The target is a polymerase beta nucleotidyltransferase domain-containing protein from unclassified Candidatus Omnitrophota. Its site is a largely hydrophobic surface of helices and loops, bordered by charged residues.

Target sequence: MVTLLEITRSRLRQKILSYFFTNQDAHLYLRETASLLRDDPGNLSKELAKLIKDGIFVCDMRGRQKYFSLNKTYPLYKELKSIIFKTIGVEGSLKELVQSVEGISGACIYGSFAVNKAHAASDIDILIIGNPDEDALMHKLDALEKKLQREINYNIYSEHELKARIKKRDSFMLNILKRPHILLKGNLNGIQ

Starting 64-residue minibinder: MRNRKNLDDEDRAALLARFLRRAGIEPGGDEDYDDYSPDEIRNSAQPILRLFFDDPEDIARFLQ

Predicted structure:
């Protein structure tokens, strides 16, 4: 049970934290950030000033423009990154998404995001088990891709298809199940 | 009025409790913090607590 909307009541702060902690090397000036987040530059400037005062963000001048980025020397940077990831970032947003779609019996994140080795070009990889309405699922995933500014690669299998691939020792399926992964819904071992 | 019970989420509470322990409230700090004083770590917890708490009284209680 994930309560993503309660980490802060500021929708703008949620957008800022979710984007920057999902794209941790981002280095953007004000109007670029406002365009990306689809929000008012004045409100954004005020919120970024609060985050800089708190030590979570930094700014620097490039020419005559102020650029904003995460403060990676923030003493609790790794802890904050983990909290954001689990609540309003990749894991938290995907947990909420898969719970909102009927027909999903299991789901997980695998690949680089599951082992904290994601980089700027990394996609988010997810496995979905069940029989969801695929068009509805794809629309929700497309919206989340735009929010996170990351491509989401997904594979959907029925429980029957999962069992069949495990019996055939399919290398793709075995790699997902036997390597570290982040459970979003259900129990992938429940095929037994 | 105390209608802000959004911190009762067990996953968030567990993360926050672990976070507070690493901020010097509990023994057993991580070597990742070798470059920072205990006060710097504790002061860095306040902005994170403000992400979860709207009421300063609740923040003060966590810092005790």
């Amino acid at each position: 049970m994930v309560t993503l909307l309660e980490i802060t009541r500021s929708r703008l702060r949620q957008k800022i934290l979710s984007y920057f902690f999902t794209n941790q090397d981002a280095h953007l000036y004000l109007r670029e950030t406002a365009s990306l987040l689809r929000d008012d530059p004045g409100n954004l400037s005020k919120e970024l000033a609060k985050l800089i005062k708190d030590g979570i963000f930094v700014c620097d001048m490039r020419g005559r423009q102020k650029y904003f980025s995460l403060n990676k020397t923030y003493p609790l940077y790794k802890e904050l990154k983990s909290i954001i990831f689990k609540t309003i970032g990749v894991e938290g947003s995907l947990k909420e998404l898969v719970q909102s779609v009927e027909g999903i019996s299991g789901a997980c994140i695998y690949g680089s995001f599951a082992v904290n080795k994601a980089h700027a070009a990394s996609d988010i990889d997810i496995l979905i088990i069940g029989n969801p309405d695929e068009d509805a699922l794809m629309h929700k995933l497309d919206a989340l891709e735009k929010k996170l500014q990351r491509e989401i690669n997904y594979n959907i299998y029925s429980e029957h298809e999962l069992k069949a691939r495990i019996k055939k020792r399919d290398s793709f399926m075995l790699n997902i199940l036997k390597r570290p992964h982040i459970l979003l819904k259900g129990n992938l071992n429940g095929i037994q | 009025m105390r209608n802000r019970k959004n911190l009762d989420d067990e996953d968030r509470a567990a993360l926050l409790a672990r976070f507070l322990r690493r901020a010097g409230i509990e023994p057993g700090g991580d070597e990742d913090y070798d470059d920072y004083s205990p006060d710097e770590i504790r002061n860095s917890a306040q902005p994170i607590l403000r992400l979860f708490f709207d009421d300063p009284e609740d923040i003060a209680r966590f810092l005790q």

All structures and outcomes here were computed, and none rests on a binding experiment.

Initially, binder helix 2 laid I48, L51 and F52 against target residues including I7, L17, L76, L80 and I83, while a binder loop reached target T73, P75 and E79.

## Step 1: Helix 3

The mutations A60->L/F62->Y raised predicted affinity and gave the new working design. Neither position had touched the target consistently. L60 still did not, but Y62 lay against target L4 and I7, and binder F19 and R22 gained contacts with target L4 and M1. Engaging the target's N-terminus probably helped, though neither mutation was tested alone.

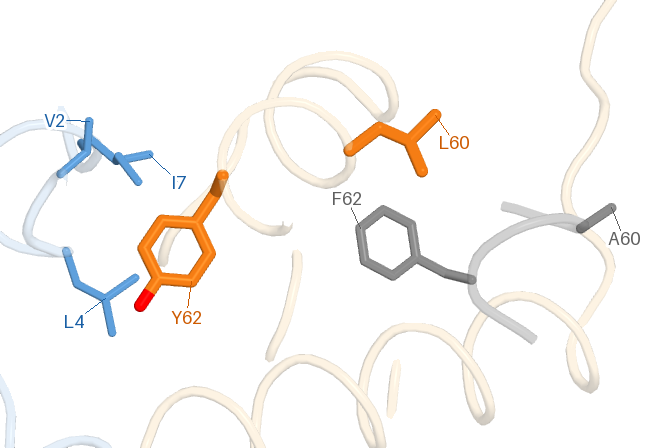
A60->L/F62->Y near target V2, L4 and I7, with the old binder laid onto the new pose (old side chains gray, new orange, target residues blue). Throughout, dashed lines are the polar contacts of just the one model drawn; some don't hold up in repeat predictions, and the text doesn't count them.

## Step 2: The helix 2 proline

P47->Y was predicted to be neutral and was not kept. Tyrosine met target D54 as proline had, apparently adding little, and binder R50 lost its salt bridge to that aspartate.

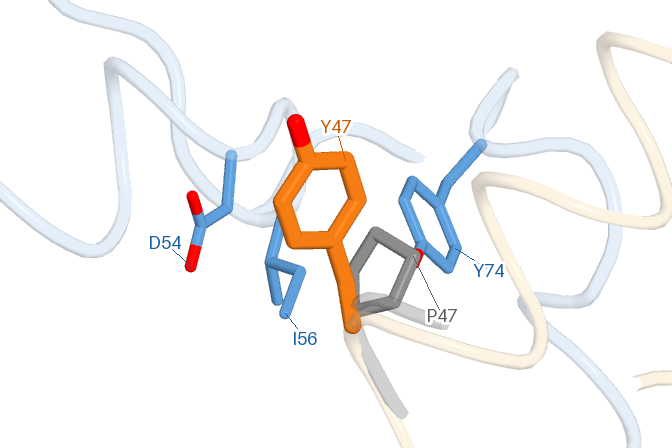
P47->Y beside target D54, I56 and Y74.

## Step 3: Two arginines and a leucine

With I25->R/Y33->R/P47->L, predicted affinity fell sharply, and the binder could not be placed reliably. I25 had rested against target S82, I83 and K86, Y33 against L76 and E79, and P47 against D54. Arginine near target K86 might be repelled, but the mutations' effects could not be separated.

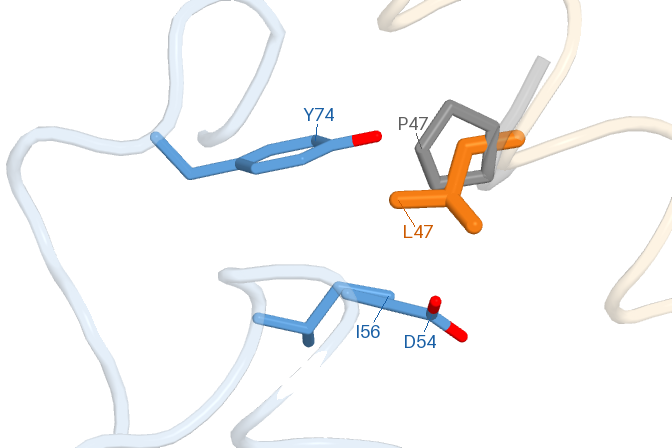
P47->L beside target D54, I56 and Y74.

## Step 4: Serine in helix 1

F19->S was predicted to be strongly deleterious, and no dependable complex emerged. The phenylalanine had covered target L4 and I83. A small, polar serine presumably could not fill that hydrophobic space.

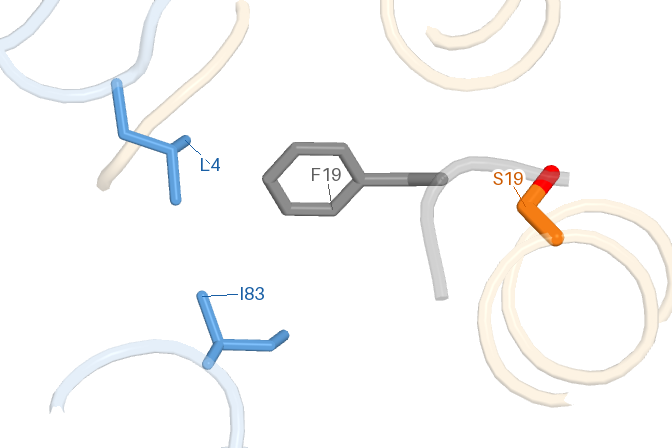
F19->S near target L4 and I83.

## Step 5: Glutamine at position 52

Predicted affinity was far lower with F52->Q, and the binding mode became uncertain. The ring had sat among target L4, I83 and I84, whose side chains offer an amide no hydrogen-bond partners, a likely reason for the loss.

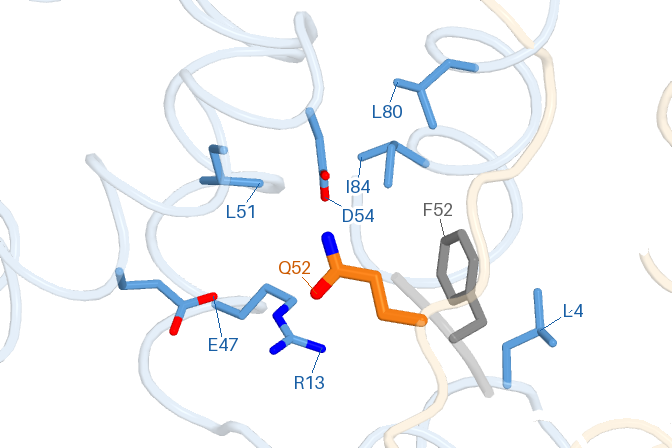
F52->Q laid onto the earlier pose, near target L4, L80 and I84.

## Step 6: Positions 23 and 52

A23->N/F52->L was predicted to strengthen binding and was carried forward. Binder position 23 only grazed target K86 before and after. L52 kept the contact with target I83 and exchanged L4 and I84 for I7. Together with step 5, this suggested that position 52 needed hydrophobicity but not a ring, although the gain belonged to the pair.

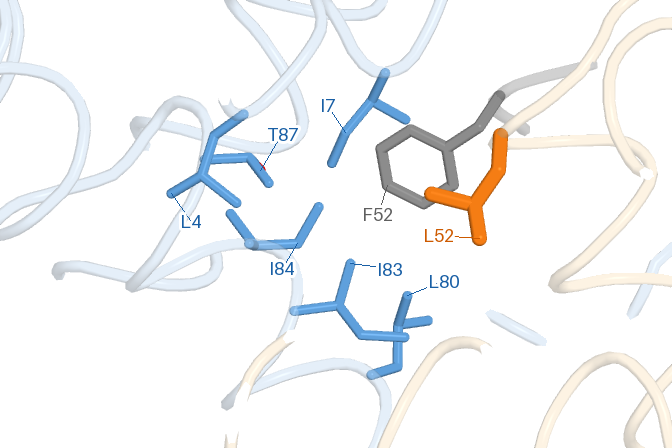
F52->L among target L4, I7, I83 and I84.

## Step 7: A loop proline

P27->H left predicted affinity about the same, so the working design kept proline. Both residues merely brushed target E79, consistent with a peripheral position.

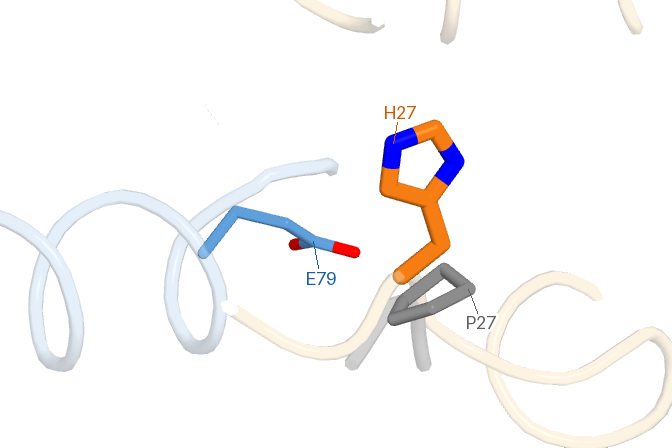
P27->H beside target E79.

## Step 8: Positions 41 and 51

Predicted affinity decreased steeply with I41->L/L51->D, leaving no trustworthy model of the complex. Binder I41 had only skimmed target P75 and L76, whereas binder L51 had nestled among target R13, L17, I56 and L80. Burying a carboxylate in that mostly nonpolar pocket was the likelier cause, even with an arginine nearby.

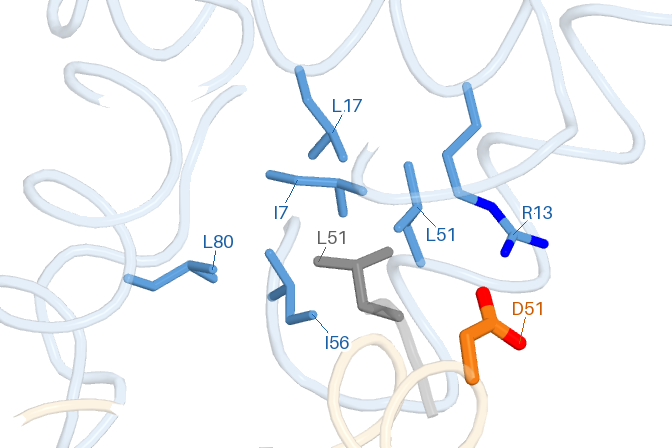
Binder L51->D laid onto the earlier pose, near target R13, L17, I56 and L80.

## Step 9: Small nonpolar side chains

I25->V/S44->A/A45->V was predicted to be beneficial and entered the working design. The mutated positions kept their contacts, including the backbone hydrogen bond from position 44 to target Y74. Elsewhere, binder N23 and Y36 gained packing against target I83 and T73, respectively. Alanine may suit both the helix and target Y74, P75 and L76 better than serine, but its share was not isolated.

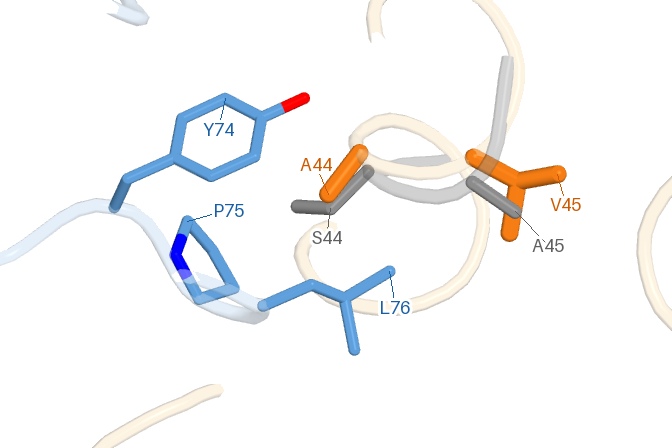
S44->A/A45->V against target Y74, P75 and L76.

## Step 10: Lysine and threonine

G24->K/P47->T was predicted to weaken binding and was dropped. Position 24 stayed marginal to target K86, and position 47 still met target D54. Binder F53 gained target L5, but N23 and V25 both lost target I83. Replacing glycine may have distorted the loop, or β-branched threonine may have suited the helix poorly.

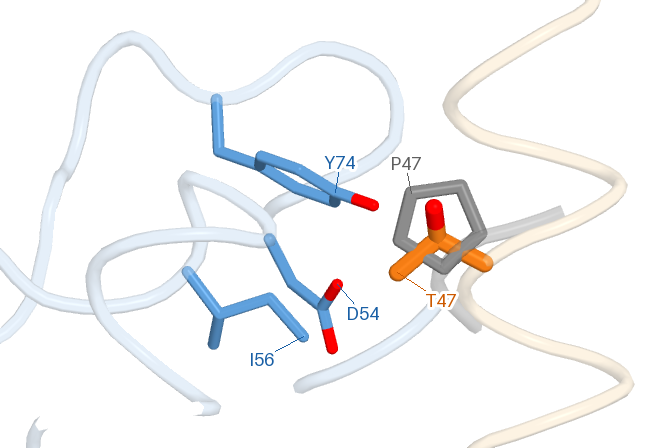
P47->T beside target D54, I56 and Y74.

## Step 11: Positions 52, 53 and 63

Predicted affinity fell with L52->I/F53->M/L63->G. I52 still touched target I7 but lacked leucine's backbone hydrogen bond to target T8. Position 53 shifted its glancing contact from target I7 to L5, and position 63 had no stable contact either way. The missing bond or a glycine loosening helix 3 could explain the decline.

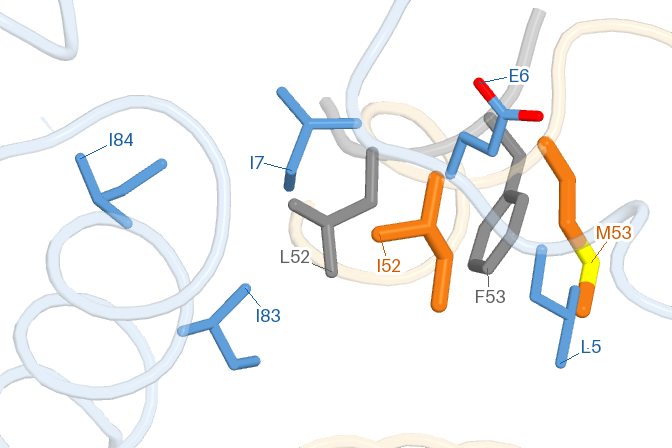
L52->I/F53->M near target L5, I7 and I83.

## Step 12: Alanine at position 47

P47->A increased predicted affinity and was retained. Alanine still lay against target D54. Neighbouring I48 traded packing against target Y74 for a backbone hydrogen bond to it, and binder Y33 lost its packing against target E79. A small, helix-favoring residue may have let helix 2 settle in a way that tyrosine had not.

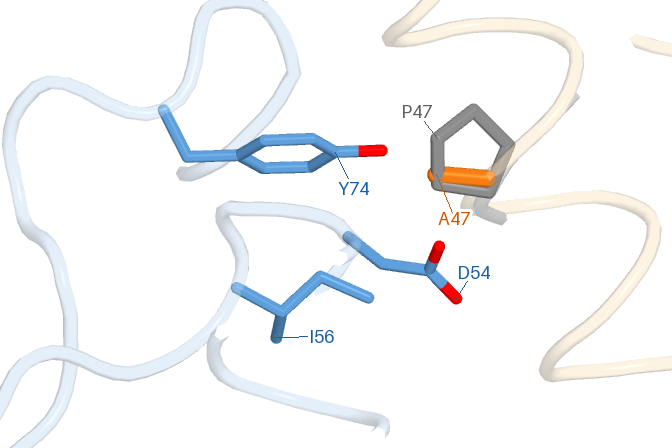
P47->A beside target D54, I56 and Y74.

## Step 13: Methionine and tyrosine

V25->M/A47->Y was predicted to weaken binding greatly, and the binder's placement was unresolved. Valine had fitted against target S82, I83 and K86, and alanine against target D54. Tyrosine had earlier matched proline, so it probably gave up alanine's advantage, while the longer methionine may have added crowding.

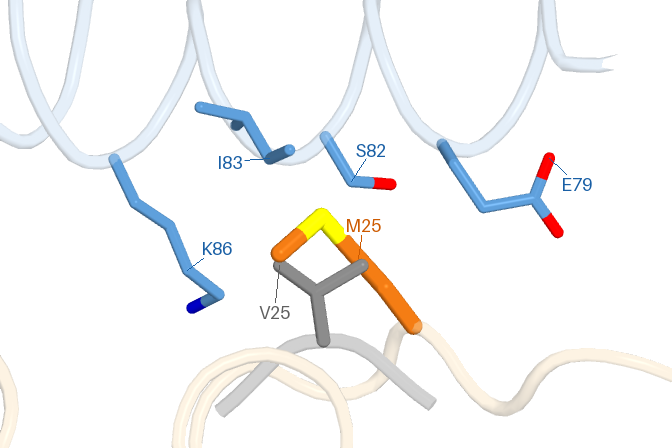
V25->M near target E79, S82, I83 and K86.

## Step 14: Two loop positions

P27->M/D54->G was predicted to be neutral and was not adopted. M27 remained peripheral, near target L76 and E79. Glycine lost the binder aspartate's hydrogen bonds to target T8 and R9, and binder L52 lost its backbone bond to T8. The contacts did not explain why this cost so little.

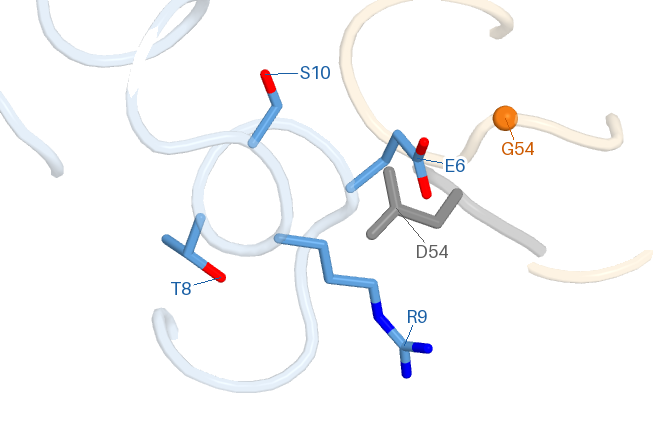
Binder D54->G beside target E6, T8, R9 and S10.

## Step 15: Aromatics at positions 36 and 48

Predicted affinity was lower with Y36->F/I48->Y. Lacking the hydroxyl, F36 stayed against target P75 but lost the hydrogen bond to the T73 backbone. Y48 kept isoleucine's contacts, added packing against target Y74, E79 and I83, and hydrogen-bonded to the E79 and L80 backbones. However, binder L52 lost target I83, and binder D54 lost its bonds to target T8 and R9. The larger ring may have displaced them, though either mutation could have been responsible.

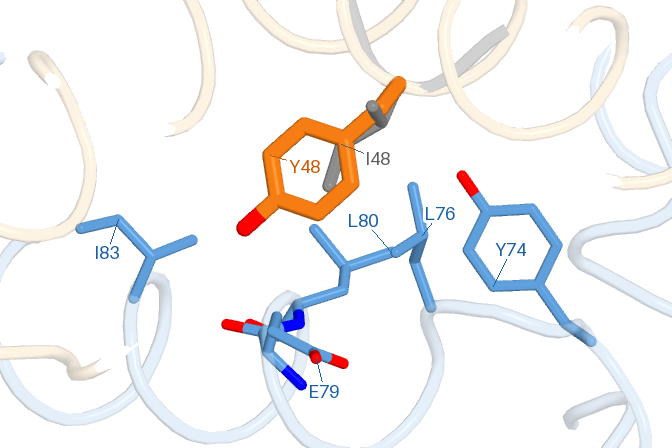
I48->Y among target Y74, L76, E79, L80 and I83.

## The resulting design

The best design was that of step 12, with far higher predicted affinity than the start. It carried A23->N/I25->V/S44->A/A45->V/P47->A/F52->L/A60->L/F62->Y.

Final sequence: MRNRKNLDDEDRAALLARFLRRNGVEPGGDEDYDDYSPDEIRNAVQAILRLLFDDPEDILRYLQ

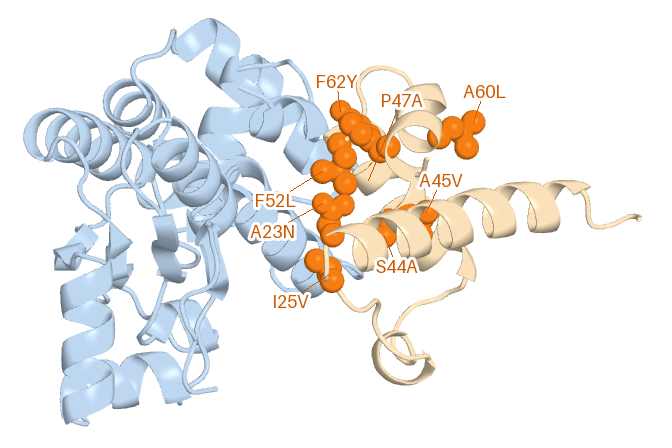
The final complex, with the target pale blue, the binder pale orange and side chains that differ from the start as orange spheres.

## What the target wants

The predictions favor a helix presenting aliphatic side chains: I48 against target L76 and L80, L51 in the pocket around target L17 and I56, and L52 against target I7 and I83. Alanine was preferred at binder position 47, and appeared at 44 within a beneficial group. Around target I83, the models favor a large hydrophobe at binder position 19 and probably a compact one at 25.

At the rim, binder Y33 and Y36 hydrogen-bonded to target E79 and T73, R50 paired with target D54, and Y62 covered target L5. The bonds from binder D54 appeared dispensable.

The predictions argue most clearly against polar replacements at binder positions 19 and 52. On the weaker evidence of combined mutations, they also disfavor charge at 51, long side chains at 25 and extra bulk at 48.